Researcher: The target is the MTTase N-terminal domain of Chlamydia pneumoniae ribosomal protein uS12 methylthiotransferase RimO: NKIHFISLGCSRNLVDSEVMLGILLKAGYESTNEIEDADYLILNTCAFLKSARDEAKDYLDHLIDVKKENAKIIVTGCMTSNHKDELKPWMSHIHYLLGSGDVENILSAIESRES

The starting nanobody is: QVQLVETGGGLVQPGGSLRLSCTASGYTERVVRDNWVRQAPGKGLEWLSGIYKVVGSKYYVDSVKGRFTISRDNAKNTLYLQMNSLQPDDTAVYFCARGAIPPSTGRLVDYWGQGTQVTVSS

Modeller: Every structure and outcome here is predicted, and nothing rests on a binding measurement.

Researcher: Numbering each chain sequentially, what do the binder substitutions p.Val32Leu, p.Lys53His and p.Val55Lys do?

Modeller: The variant ranks far worse than the starting design, which remains the reference. Originally, binder Val32 lies against target Asp58 and His62, binder Lys53 forms a salt bridge with target Asp65, and binder Val55 meets target Pro89 and Trp90. The variant has no reliable pose, but mostly neutral histidine would probably forfeit that bridge.

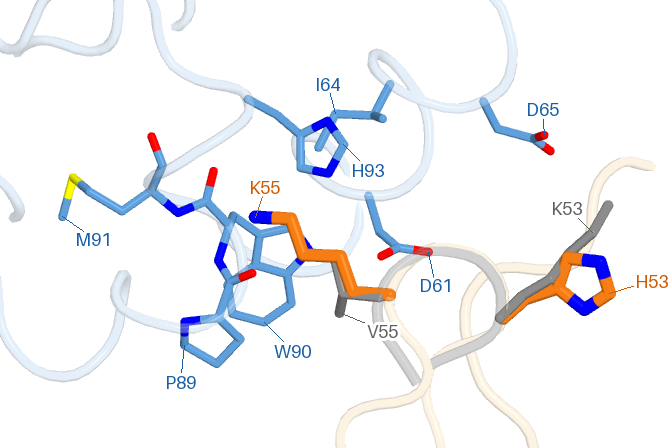
Binder p.Val55Lys and p.Lys53His are overlaid on the reference pose, with old side chains gray, new ones orange, and target residues, including Asp65 and Trp90, blue. Here and below, any dashes link polar atoms that lie close in one sampled model; the description keeps to bonds found in a majority of the models.

Researcher: What about p.Val54Trp with p.Tyr59Leu in CDR2?

Modeller: They are predicted to impair binding greatly. In the reference, binder Val54 nestles against target Asp61, Ile64 and Asp65, while binder Tyr59 grazes target Pro89 and Trp90. Tryptophan may be too bulky, though no dependable complex emerges to show it.

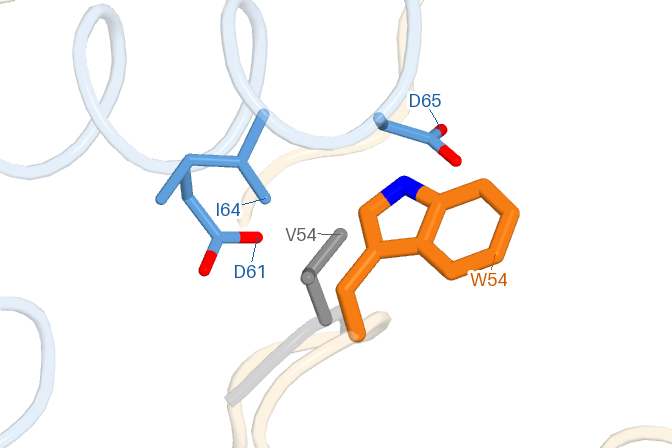
Binder p.Val54Trp is overlaid on the reference pose beside target Asp61, Ile64 and Asp65.

Researcher: And p.Arg30Ser in CDR1 with p.Ile101Val in CDR3?

Modeller: That pair is computed to be strongly unfavorable, with uncertain placement. Binder Arg30 only brushes target His62, whereas binder Ile101 rests on target Tyr59 and His62. Losing a carbon might loosen the fit against those rings.

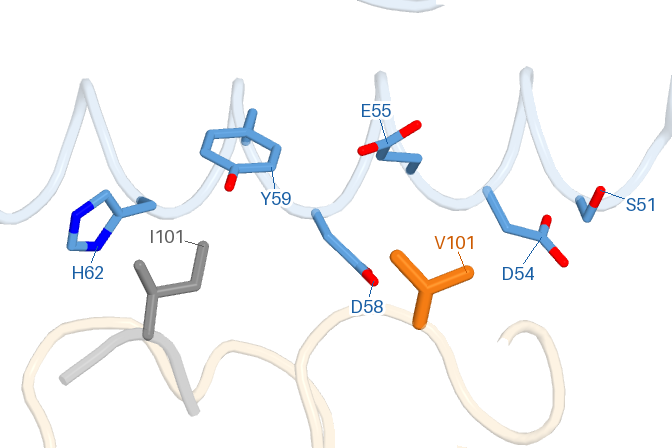
Binder p.Ile101Val is superimposed on the reference pose near target Tyr59 and His62.

Researcher: How do p.Val32Asn and p.Val55His fare?

Modeller: They are expected to hurt badly. Both make a binder valine polar, one facing target Asp58 and His62, the other target Pro89 and Trp90. Compact hydrophobic contacts may be lost, but the new arrangement is unresolved.

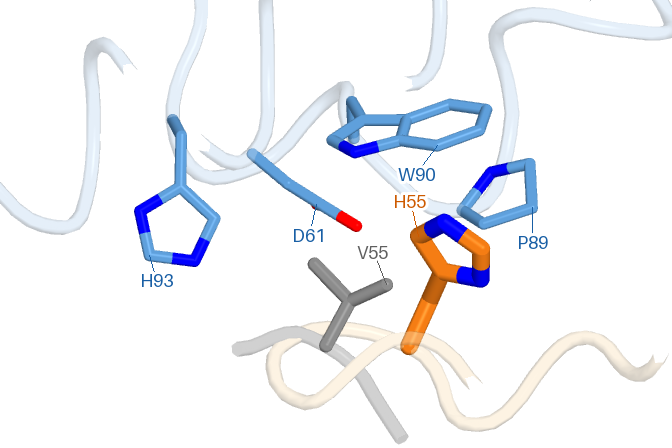
Binder p.Val55His appears with target Asp61, Pro89 and Trp90.

Researcher: What happens with p.Val32His, p.Val55Tyr and p.Ser57Val?

Modeller: This ranks far worse and cannot be placed reliably. Rings replace the same two valines, and binder Ser57, which touches target Pro89, loses its hydroxyl. Crowding is plausible, without singling out any substitution.

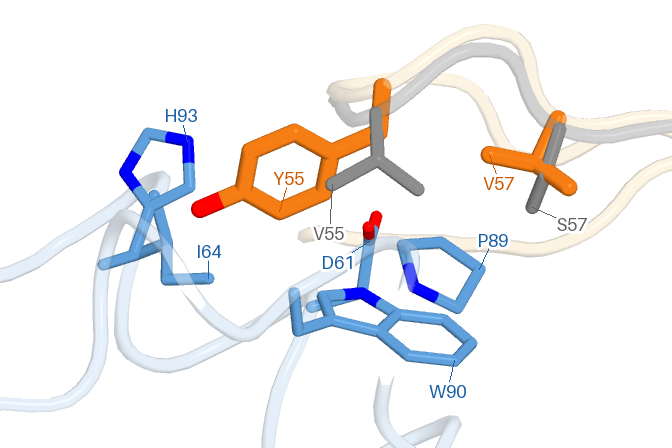
Binder p.Val55Tyr and p.Ser57Val are overlaid on the reference pose near target Pro89 and Trp90.

Researcher: And p.Tyr52Leu, p.Ser57Thr and p.Ile101Phe?

Modeller: Together they are predicted to impair binding severely, leaving no trustworthy pose. Binder Tyr52 spans target Lys57, Asp58, Asp61 and Trp90 and hydrogen-bonds to that Asp58. Leucine lacks both ring and hydroxyl, although the accompanying substitutions could also disturb contacts with target Pro89, Tyr59 and His62.

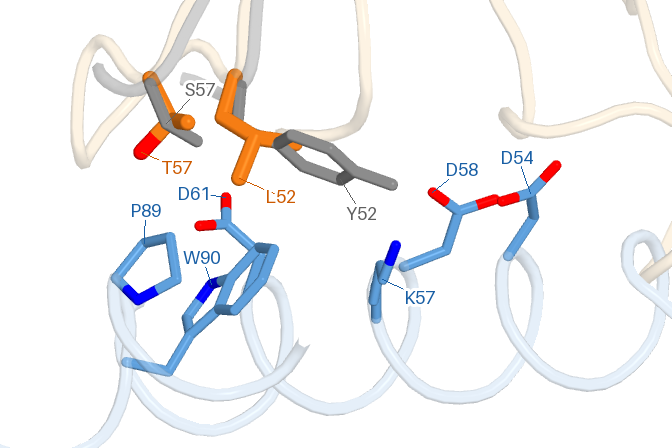
Binder p.Tyr52Leu and p.Ser57Thr are superimposed on the reference pose beside target Asp58, Pro89 and Trp90.

Researcher: What about p.Val55Asn, p.Gly99Arg and p.Pro103Arg?

Modeller: The variant ranks better and becomes the reference. Binder Asn55 keeps valine's contact with target Trp90, but trades a backbone hydrogen bond to target Asp61 for a bond to the backbone of target Pro89. Neither CDR3 position had a steady contact before; now Arg99 forms a salt bridge with target Asp58, and Arg103 grazes target Glu36.

Binder Leu108 also settles against target Asp58 and Tyr59, and binder Lys53 against target Asp65, while binder Ser57 eases away from target Pro89. Added positive charge plausibly suits this acidic surface, but the three effects are inseparable.

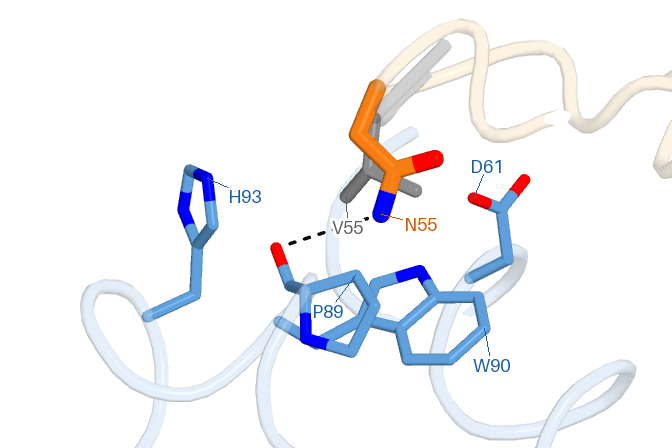
Binder p.Val55Asn appears beside target Asp61, Pro89 and Trp90.

Researcher: How do p.Val54His and p.Tyr59Trp compare with that?

Modeller: They are computed to be unfavorable. Binder His54 retains the backbone bond to target Asp61, but both it and binder Lys53 lose their packing against target Asp65. Binder Trp59 gives up tyrosine's light touch on target Pro89 and Trp90. Histidine may fit this helix less snugly than valine.

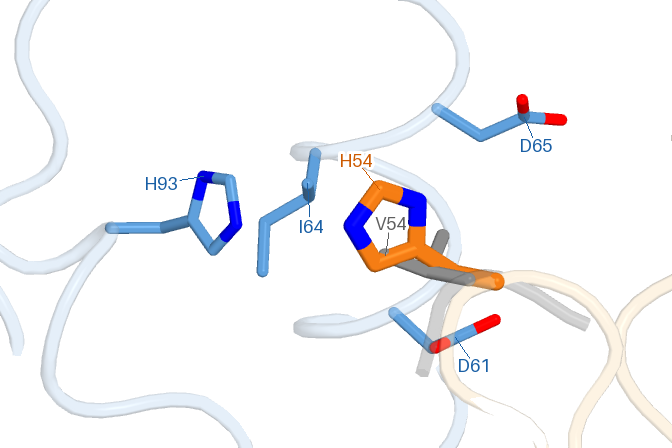
Binder p.Val54His is shown with target Asp61, Ile64 and Asp65.

Researcher: And p.Val54Ala with p.Ser57Met?

Modeller: This variant ranks worse. Binder Ala54 keeps valine's partners, and binder Met57 meets target Pro89 more fully than serine does. However, binder Asn55 loses its hydrogen bond and binder Lys53 its packing against target Asp65, so the cost may fall on neighbors in the loop.

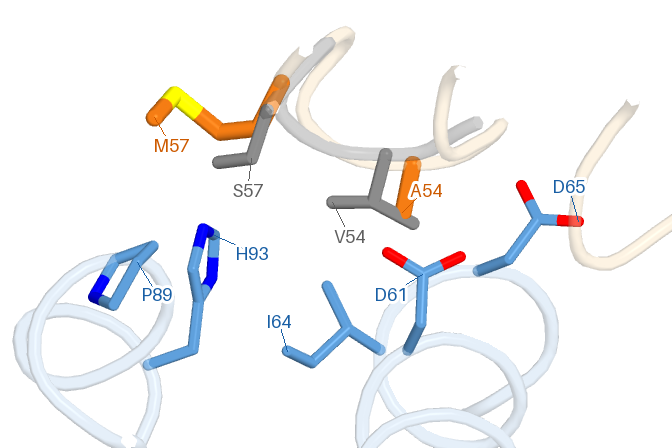
Binder p.Val54Ala and p.Ser57Met appear with target Asp61, Ile64, Asp65 and Pro89.

Researcher: What do p.Val32Lys, p.Ile101Val and p.Arg107Trp do?

Modeller: They are expected to hurt greatly, and no credible pose results. In the reference, binder Val32 contacts target Asp58, binder Ile101 covers target Tyr59 and His62, and binder Arg107 skims that tyrosine. Adding lysine near an aspartate apparently does not compensate for reshaping these contacts.

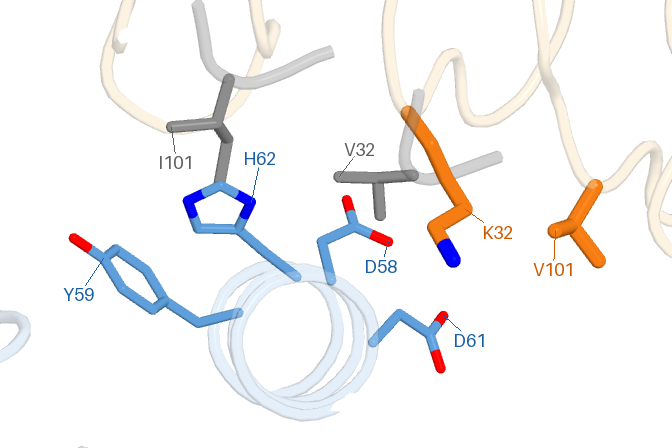
Binder p.Val32Lys and p.Ile101Val are drawn with target Asp58, Tyr59 and His62.

Researcher: How about p.Tyr52Arg with p.Gly106Leu?

Modeller: The pair is computed to be highly unfavorable, with its position unresolved. It removes the binder's broad aromatic contact and adds a side chain at binder Gly106, whose backbone hydrogen-bonds to target Tyr59. That bond may depend on glycine's flexibility.

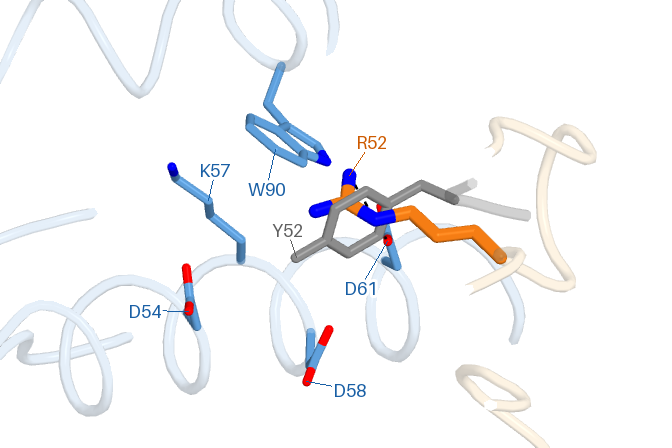
Binder p.Tyr52Arg appears among target Lys57, Asp58, Asp61 and Trp90.

Researcher: And p.Arg33Ser, p.Ser57Ile and p.Arg107Tyr?

Modeller: These rank far worse, without a dependable pose. Binder Ser57 and Arg107 make only glancing contacts, with target Pro89 and Tyr59 respectively, but binder Arg33 forms a salt bridge with target Asp58. Removing two positive charges probably reduces attraction to the acidic site.

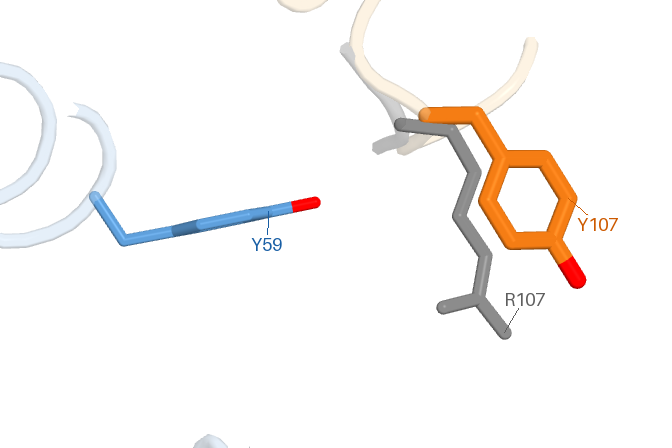
Binder p.Arg107Tyr is overlaid on the reference pose beside target Tyr59.

Researcher: What comes of p.Val54Thr and p.Asn55Asp?

Modeller: They are predicted to impair binding sharply. Shapes hardly change, but threonine brings a hydroxyl to the contact with target Ile64, and aspartate cannot donate asparagine's hydrogen bond to target Pro89. Repulsion from target Asp61 is also possible, though the new geometry is uncertain.

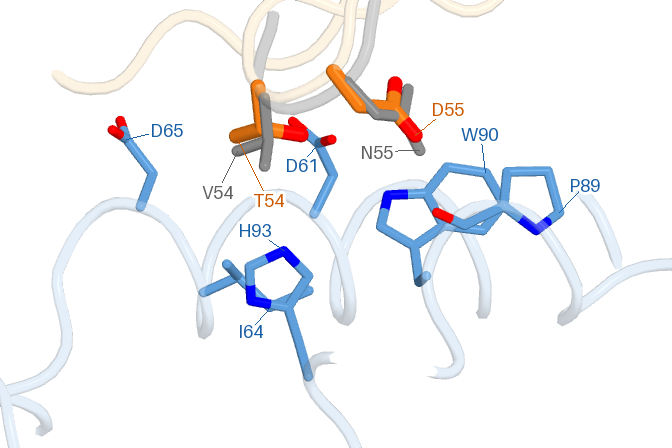
Binder p.Val54Thr and p.Asn55Asp are superimposed on the reference pose near target Asp61, Ile64 and Pro89.

Researcher: And p.Val31Pro with p.Asn55Ala?

Modeller: This ranks far better and is carried forward as the reference. Binder Ala55 gives up the bond to target Pro89, stays against target Trp90 and restores the backbone bond to target Asp61. Binder Val32 and Ser57 regain close contact with target His62 and Pro89, respectively. Binder Pro31, like valine, only brushes target Asp65. Alanine may let CDR2 seat better and proline may stiffen CDR1, but neither effect is isolated.

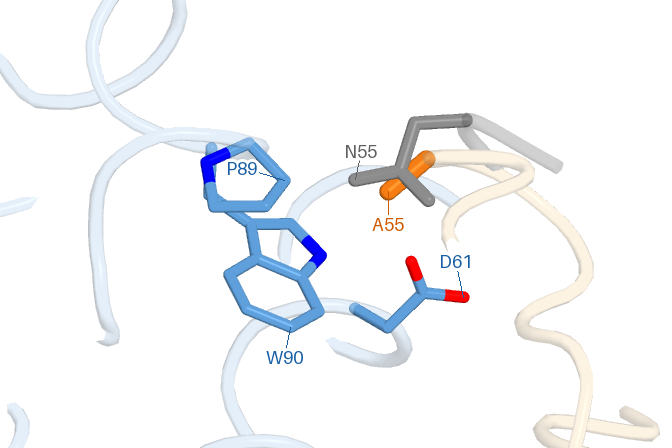
Binder p.Asn55Ala is shown beside target Asp61, Pro89 and Trp90.

Researcher: What about p.Tyr52Arg, p.Tyr59Trp and p.Arg103Asn?

Modeller: The combination is expected to hurt severely and has no reliable placement. It sacrifices the ring and hydroxyl of binder Tyr52, plus the salt bridge that binder Arg103 now makes with target Glu34. Those losses may matter more than enlarging binder Tyr59, which only skims target Pro89 and Trp90.

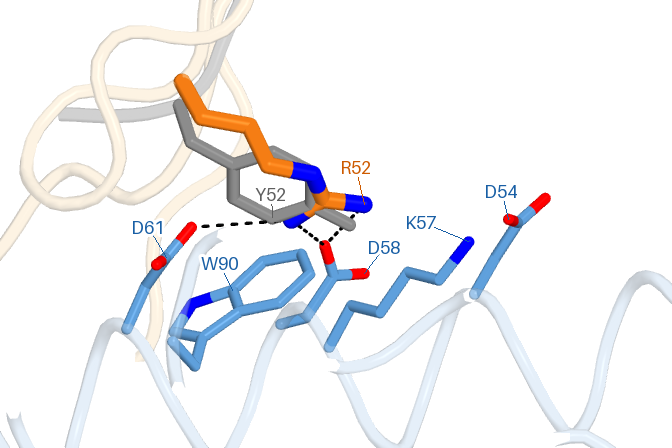
Binder p.Tyr52Arg is drawn with target Lys57, Asp58, Asp61 and Trp90.

Researcher: How do p.Arg33Asn, p.Ala55Val and p.Tyr59Phe fare?

Modeller: They rank worse. Binder Asn33 offers target Asp58 a hydrogen bond in place of a salt bridge. Binder Val55 keeps alanine's contacts and adds target Pro89, while binder Phe59 loses tyrosine's faint ones. The lost charge pairing may outweigh the extra packing.

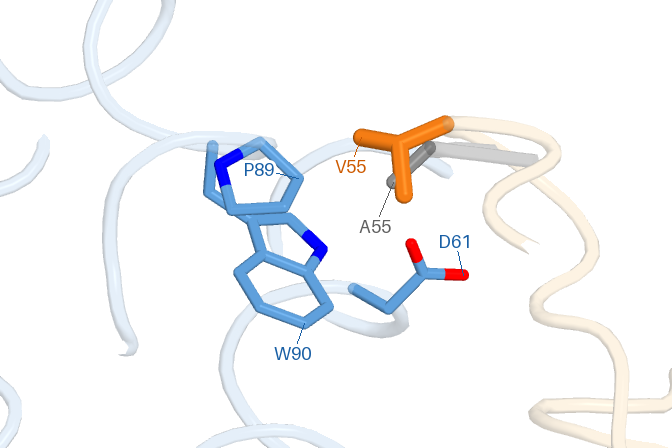
Binder p.Ala55Val appears with target Asp61, Pro89 and Trp90.

Researcher: Which design is best overall?

Modeller: The one carrying p.Val31Pro, p.Val55Ala, p.Gly99Arg and p.Pro103Arg ranks far better than the start and has a confidently predicted interface. Its sequence is: QVQLVETGGGLVQPGGSLRLSCTASGYTERPVRDNWVRQAPGKGLEWLSGIYKVAGSKYYVDSVKGRFTISRDNAKNTLYLQMNSLQPDDTAVYFCARRAIPRSTGRLVDYWGQGTQVTVSS

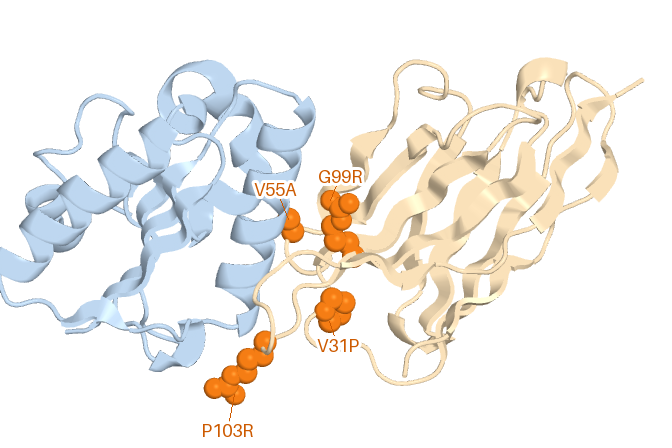
The final complex shows the target in pale blue and the binder in pale orange, with side chains that differ from the start as orange spheres.

Researcher: What does this target want from a binder?

Modeller: The predictions favor positive side chains facing its acidic residues: binder Arg33 and Arg99 at target Asp58, binder Lys53 at target Asp65, and binder Arg30 and Arg103 at target Glu36 and Glu34, respectively.

They also favor closely fitted packing, with the binder's aromatic Tyr52 and aliphatic Val32, Val54, Ile101 and Leu108 along the target helix, and binder Gly106 bonding through its backbone to target Tyr59. Binder position 55 does best small and uncharged, with its side chain against target Trp90 and its backbone bonded to target Asp61, while binder Ser57 meets target Pro89.

Since every variant combines substitutions, single-position rules remain inferences. On the binder, the predictions argue against removing salt bridges, replacing Tyr52, changing the size or polarity of Val32, Val54 or Ile101, and putting bulk or charge at position 55.